The target is the putative Se/S carrier protein-like domain-containing protein from Clostridia.

Target sequence: MEKEFYVIAFESTHYAIMIEKKLKEKYNIQTIPTPREITASCGLSIKFEGEILEDIKNELIYQKSDMNLLNIYRIIRVGNKKEAEKINWR

Starting binder sequence: SNMKKIRKVLLNLLKDVTGGKDVEQFLKDEDEEISDEERFKRLMKIRAAVLYAVEQKDPKDPVVIRTRKALPIVQEQLNDALDELEAAAQ

A model of the two together, with the target as the first chain:
Amino acid sequence: MEKEFYVIAFESTHYAIMIEKKLKEKYNIQTIPTPREITASCGLSIKFEGEILEDIKNELIYQKSDMNLLNIYRIIRVGNKKEAEKINWR
Amino acid sequence: SNMKKIRKVLLNLLKDVTGGKDVEQFLKDEDEEISDEERFKRLMKIRAAVLYAVEQKDPKDPVVIRTRKALPIVQEQLNDALDELEAAAQ
Repeated sequence: MEKEFYVIAFESTHYAIMIEKKLKEKYNIQTIPTPREITASCGLSIKFEGEILEDIKNELIYQKSDMNLLNIYRIIRVGNKKEAEKINWR
Repeated sequence: SNMKKIRKVLLNLLKDVTGGKDVEQFLKDEDEEISDEERFKRLMKIRAAVLYAVEQKDPKDPVVIRTRKALPIVQEQLNDALDELEAAAQ
């Protein structure tokens, strides 16, 4: 079980679907329900591993993604619990 | 299985929001023998369709209001299913 992973959370479903489509062409990602620890308007999120974090940030910048429409969170497992930390991706 | 129950709920929500359109594409794979991971992935596709359809309609439409009230319950069930899949992968 991974110790940490990353999640992109969205404020609209249309934007989530668009970004998921772009990212899956190049990267190993998984669409998941938005983790319980994250508050976001859209219940669809994108999970990815830390090895591609900088690549993901660069792609979101290239797509001119709006910080009001998505955020990246680091999810850390602590025992049986998860903790979420918003990270600066721009 | 819990995923069969989640599937029925999601398909009913999709029928409600779309007036029965766009459901047939998800009915054809009901009898397939697939892994639990693939089954979860297909549930996420149905959920994405529901969320997208809701966003295309008037937010004051009674069907939109009912669907938005049901979606958090389904999201919790999907989070539980994901937790079970992750535990089994250890």

All structures here are predicted, and every binding outcome is computed from them rather than measured.

## Variant 1: E76Q/D80A

Q: Is the binder substitution pair E76Q/D80A predicted to be affinity-enhancing, affinity-reducing or affinity-neutral?

A: Strongly affinity-reducing, in the prediction. In the starting design, our first reference, Glu76 and Asp80 on binder helix 4 form salt bridges with target Arg36. Glutamine and alanine remove those charges, and the variant cannot be placed reliably on the target. Negative charge near Arg36 probably helps anchor the binder, though neither substitution can be blamed alone. The reference stays.

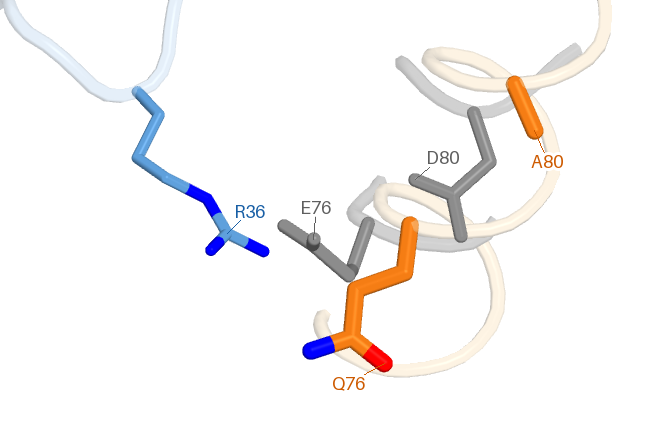
E76Q/D80A beside target Arg36, with old side chains in gray, new ones in orange and target residues in blue. Only one of the repeated predictions is pictured each time, with dashes for its possible hydrogen bonds; only those that persist from model to model count as bonds in the text.

## Variant 2: N79L

Q: Does N79L confer improved recognition of the target?

A: Yes, predicted recognition improves greatly. Asn79 on binder helix 4 lies against target Pro33 and Arg36 and hydrogen-bonds to the backbone of Thr34. Leucine gives up that bond but keeps the packing. A proline ring and the hydrocarbon stem of an arginine offer a nonpolar surface, which plausibly suits leucine better than an amide. This variant becomes the reference.

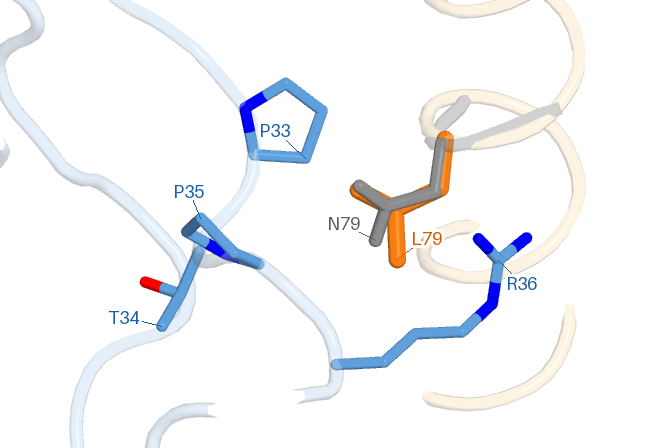
N79L with target Pro33, Thr34, Pro35 and Arg36.

## Variant 3: L51I

Q: At your best estimate, does L51I strengthen, weaken or preserve binding?

A: It weakens binding, by the computed estimate. Either side chain at this position on binder helix 3 touches target Thr13 and Leu44. With isoleucine, however, binder Glu55 and Gln90 lose their hydrogen bonds to the backbones of target Thr13 and Met1, respectively. Binder Glu86 also ceases to sit near the like-charged target Glu2. Isoleucine branches closer to the backbone than leucine and may shift how the helix rests on the target. Leu51 stays.

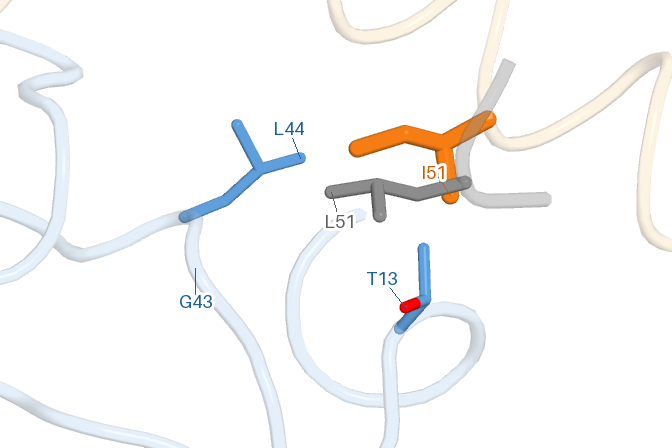
L51I with target Thr13, Gly43 and Leu44.

## Variant 4: I65K/E76D

Q: How would you categorise I65K/E76D: affinity-enhancing, affinity-reducing or affinity-neutral?

A: Affinity-enhancing, as modelled. Both positions are on binder helix 4, where residue 65 has no consistent target contact before or after. Asp76 keeps the salt bridge to target Arg36 and trades glutamate's packing against that residue for a backbone hydrogen bond.

Binder Ala48 now meets target Leu44, and binder Leu79 reaches target Pro35. Meanwhile, binder Asp83 loses its salt bridge to Arg36, and binder Gln90 its bond to the target's Met1 backbone. The shorter acid may allow a closer fit, but this variant does not separate the substitutions. Both enter the reference.

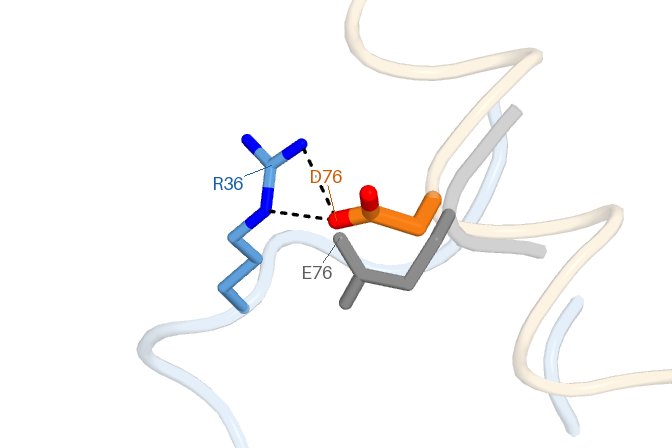
E76D beside target Arg36.

## Variant 5: L82V

Q: Does L82V improve recognition of the target?

A: No, predicted recognition worsens. Leu82 on binder helix 4 rests against target Ile32, as does valine. Binder Leu79 gains contact with target Thr34, but binder Phe40 loses contact with target Pro33. Valine is shorter and less comfortable in a helix, so it may support this hydrophobic patch less well. The reference keeps Leu82.

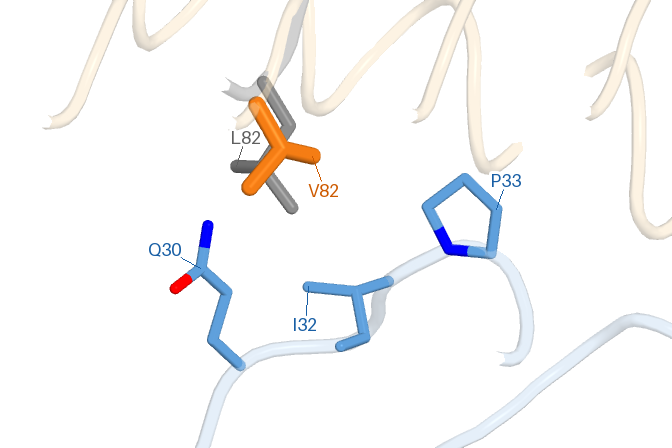
L82V with target Gln30, Ile32 and Pro33.

## Variant 6: R47Q

Q: Would you expect R47Q to strengthen, weaken or preserve binding?

A: It is predicted to strengthen binding. Arg47 on binder helix 3 touches target Gly43 and hydrogen-bonds to its backbone. Glutamine instead lies against target Leu44, while binder Leu51 picks up contact with Gly43. A smaller, uncharged side chain may let the helix settle more snugly on this uncharged patch. R47Q is carried forward.

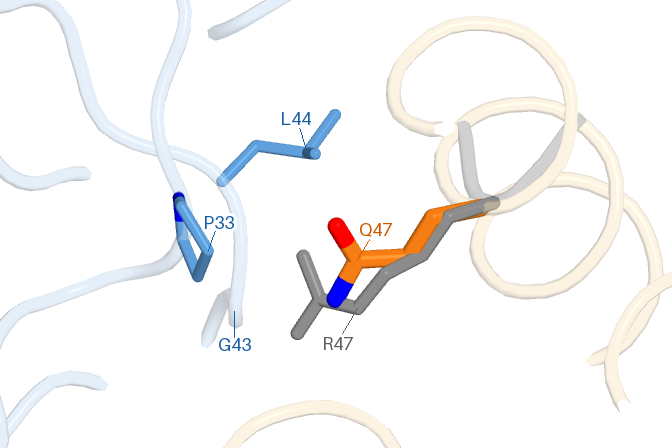
R47Q with target Pro33, Gly43 and Leu44.

## Variant 7: L51V/Y52K

Q: Is L51V/Y52K affinity-enhancing, affinity-reducing or affinity-neutral?

A: Sharply affinity-reducing, as computed. On binder helix 3, Leu51 spans target Thr13, Gly43 and Leu44, whereas valine reaches only Thr13. Binder Tyr52 covers target His14 and Ile17, whereas lysine retains only Ile17. The reduced coverage probably explains the decline, though each substitution's share is unknown. Neither is kept.

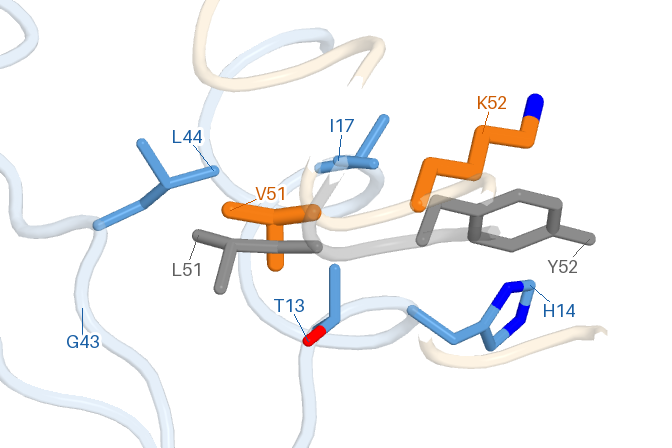
L51V/Y52K with target Thr13, His14, Ile17, Gly43 and Leu44.

## Variant 8: M44F

Q: Does M44F give better recognition of the target?

A: No, modelled recognition is much worse. Met44 on binder helix 3 lies along the target strand at Thr31, Ile32 and Pro33. Phenylalanine keeps these contacts and adds target Leu44, but binder Gln47 loses Leu44 and binder Leu51 loses target Gly43. The rigid ring may prop its neighbours away from the surface, where flexible methionine can adapt. Met44 remains.

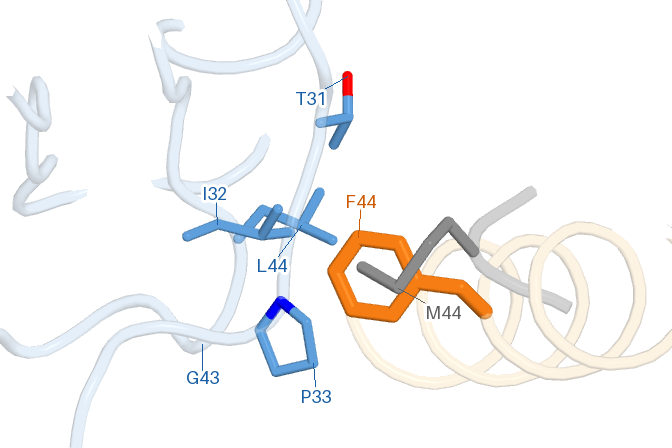
M44F with target Thr31, Ile32, Pro33, Gly43 and Leu44.

## Variant 9: K5D

Q: What is your estimate for K5D: stronger, weaker or preserved binding?

A: Roughly preserved, according to the prediction. Position 5 on binder helix 1 makes no lasting target contact as either lysine or aspartate, which probably explains why reversing its charge matters little. The reference is unchanged.

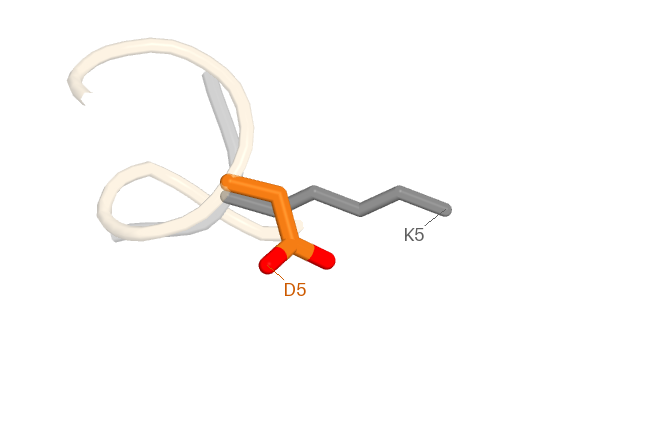
K5D, with no target residue close enough to be drawn.

## Variant 10: L51I/E55L

Q: Which category fits L51I/E55L: affinity-enhancing, affinity-reducing or affinity-neutral?

A: Affinity-reducing, by a large predicted margin. Glu55 on binder helix 3 sits against target Thr13 and hydrogen-bonds to its side chain and backbone. Leucine's side chain cannot make these bonds and touches target His14 instead. Binder Ile51 keeps target Thr13 and Leu44 but misses Gly43, and binder Ala48 loses Leu44.

Losing the hydrogen bonds is probably costly, but L51I alone is already unfavourable in variant 3, so the decline cannot be assigned wholly to E55L. The reference stands.

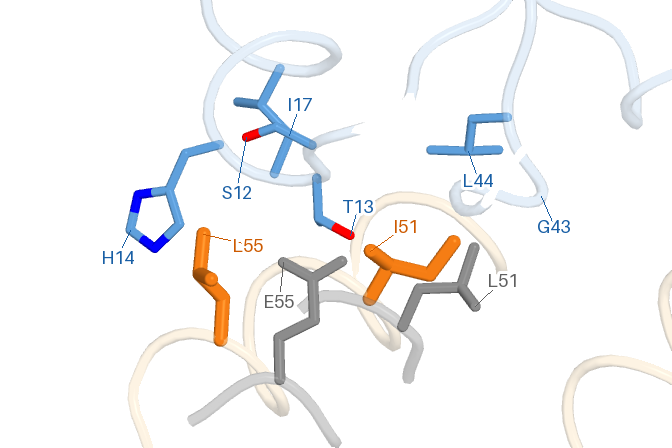
L51I/E55L with target Ser12, Thr13, His14, Ile17, Gly43 and Leu44.

## Variant 11: M44A/L82K

Q: Does M44A/L82K confer improved recognition?

A: No, predicted recognition falls steeply. On binder helix 3, Ala44 only grazes the target's Thr31 to Pro33 stretch that methionine covers. On helix 4, Lys82 loses leucine's contact with target Ile32 and finds no stable replacement. Binder Gln47, Leu51 and Tyr52 also lose their packing against target Leu44, Thr13 and His14, respectively.

Polar contacts appear: Gln47 bonds to the target's Gly43 backbone, and binder Asp83 and Glu86 form salt bridges with target Arg36 and Arg77, respectively. These apparently cannot make up for the packing that the pair of substitutions removes. Neither is adopted.

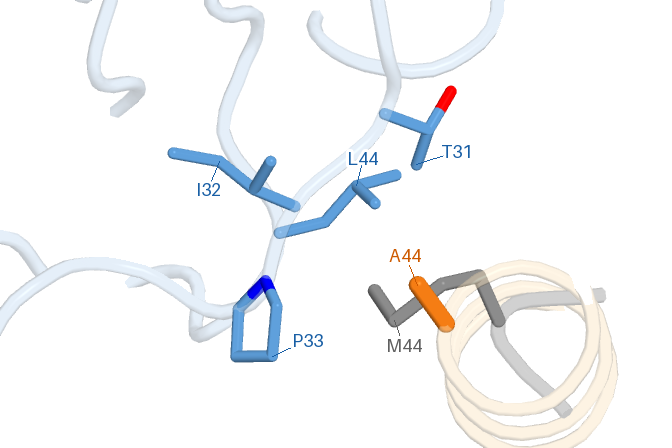
M44A with target Thr31, Ile32, Pro33 and Leu44.

## Variant 12: L78F

Q: Is L78F likely to strengthen, weaken or preserve binding?

A: It weakens predicted binding considerably. Leucine and phenylalanine at this site on binder helix 4 both meet target Pro33, and the only contact lost is between binder Ala48 and target Leu44. Crowding by the larger ring is possible, but the contacts do not explain so large an effect. Leu78 stays.

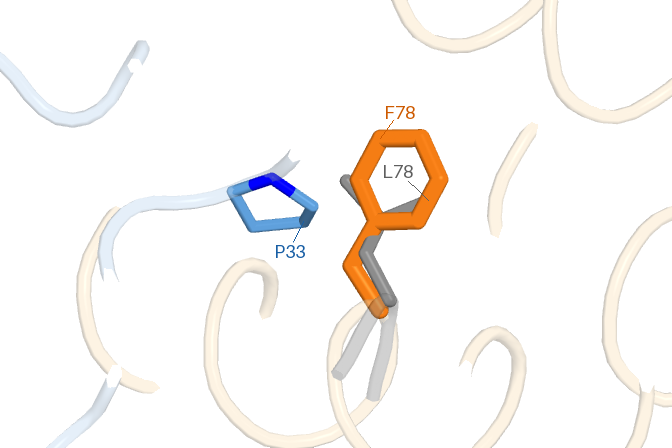
L78F beside target Pro33.

## Variant 13: D76E

Q: Would you class D76E as affinity-enhancing, affinity-reducing or affinity-neutral?

A: About affinity-neutral, as modelled. Restoring glutamate on binder helix 4 keeps the salt bridge to target Arg36, with packing in place of the backbone hydrogen bond. Binder Glu55 gains contact with target Ser12, and binder Asp83 and Glu86 gain salt bridges to target Arg36 and Arg77, while binder Leu79 loses target Pro35.

Either acid seems to serve here, which cautions against crediting E76D alone for the gain in variant 4. The reference retains Asp76.

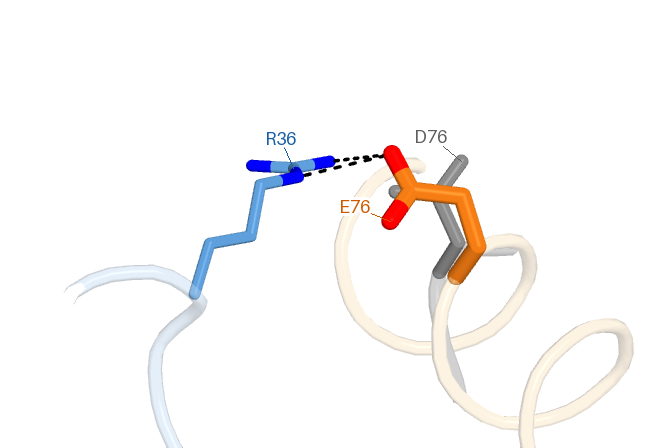
D76E beside target Arg36.

## Variant 14: P72K

Q: Is the target better recognised with P72K?

A: No, predicted recognition is essentially unaffected. Replacing a proline can alter a helix, but neither residue at this position on binder helix 4 engages the target consistently, so there is probably little to gain or lose. Pro72 remains.

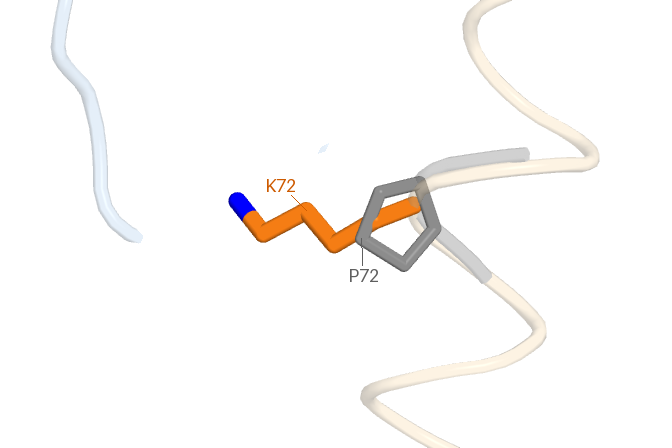
P72K, with no target residue near enough to be drawn.

## Variant 15: M44V

Q: By your best estimate, does M44V strengthen, weaken or preserve binding?

A: It roughly preserves binding, by the computed estimate. Valine on binder helix 3 keeps methionine's contact with target Thr31 but not with Ile32 or Pro33. Binder Gln47, however, now reaches Pro33 and hydrogen-bonds to the target's Gly43 backbone. This neighbour may compensate for the smaller side chain. The reference keeps Met44.

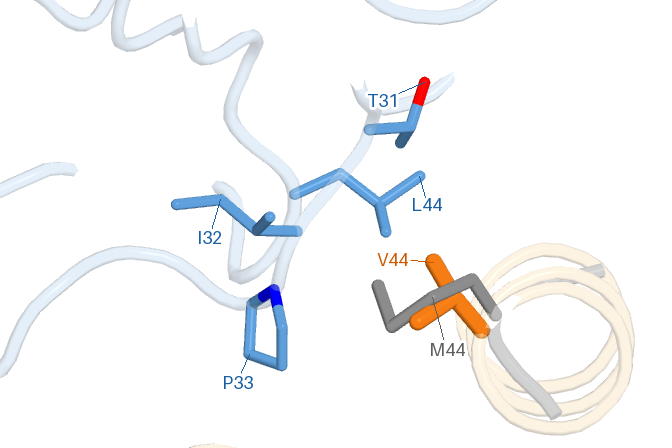
M44V with target Thr31, Ile32, Pro33 and Leu44.

## Variant 16: E86D

Q: Does E86D count as affinity-enhancing, affinity-reducing or affinity-neutral?

A: Approximately affinity-neutral, in the prediction. Glu86 on binder helix 4 forms a salt bridge with target Lys47 but lies near the negatively charged target Glu2. The shorter aspartate keeps the bridge and avoids Glu2. As no clear benefit follows, that repulsion is probably minor. Glu86 is retained.

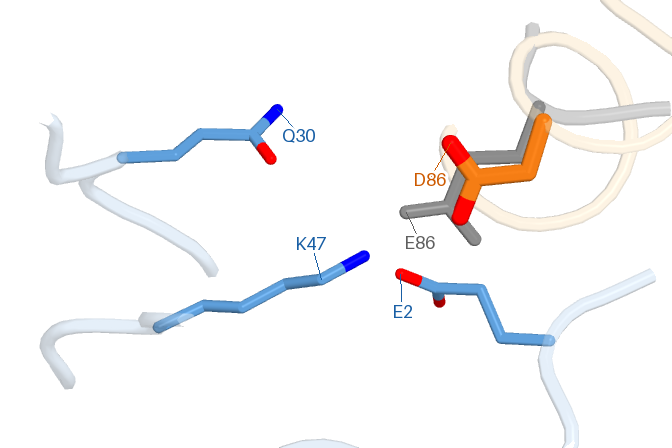
E86D with target Glu2, Gln30 and Lys47.

## The resulting design

The best design overall is variant 6, which carries R47Q/I65K/E76D/N79L. It is predicted to bind far better than the starting design, and its interface is modelled with confidence.

Final binder sequence: SNMKKIRKVLLNLLKDVTGGKDVEQFLKDEDEEISDEERFKRLMKIQAAVLYAVEQKDPKDPVVKRTRKALPIVQDQLLDALDELEAAAQ

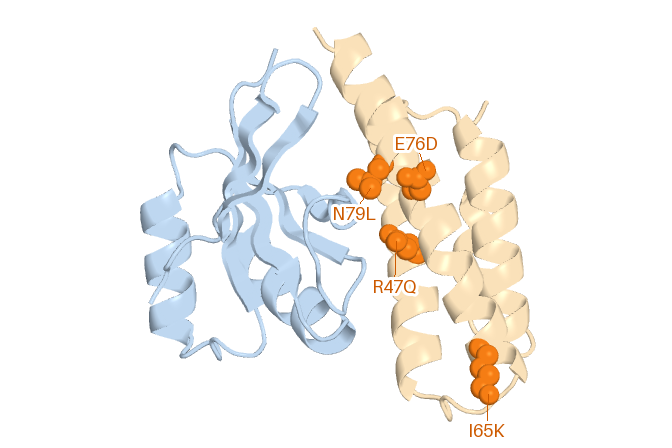
The whole final complex, with the target in pale blue, the binder in pale orange and the side chains that differ from the start as orange spheres.

## What this target wants from a binder

The predictions favor well-fitted nonpolar side chains from binder helices 3 and 4 over target Thr31 to Pro35. Leucine at binder position 79 gives the clearest single gain, alongside Phe40, Met44, Leu78 and Leu82. Size matters here: position 44 tolerates valine, but position 82 prefers leucine, and phenylalanine is best avoided at 44 and 78. So is combining alanine at 44 with lysine at 82.

Around target Thr13, His14, Ile17, Gly43 and Leu44, the predictions favor glutamine over arginine at binder position 47 and leucine at 51, where every variant with isoleucine or valine fares worse. The ring of binder Tyr52 and the hydrogen-bonding carboxylate of binder Glu55 look worth keeping, although each is changed only together with position 51.

Facing target Arg36, they favor acidic side chains at binder positions 76 and 80. Either aspartate or glutamate serves at 76, but neutralising both positions is best avoided. Either acid also suits binder position 86, opposite target Lys47, while the charge changes at binder positions 5 and 72, outside the interface, make little predicted difference.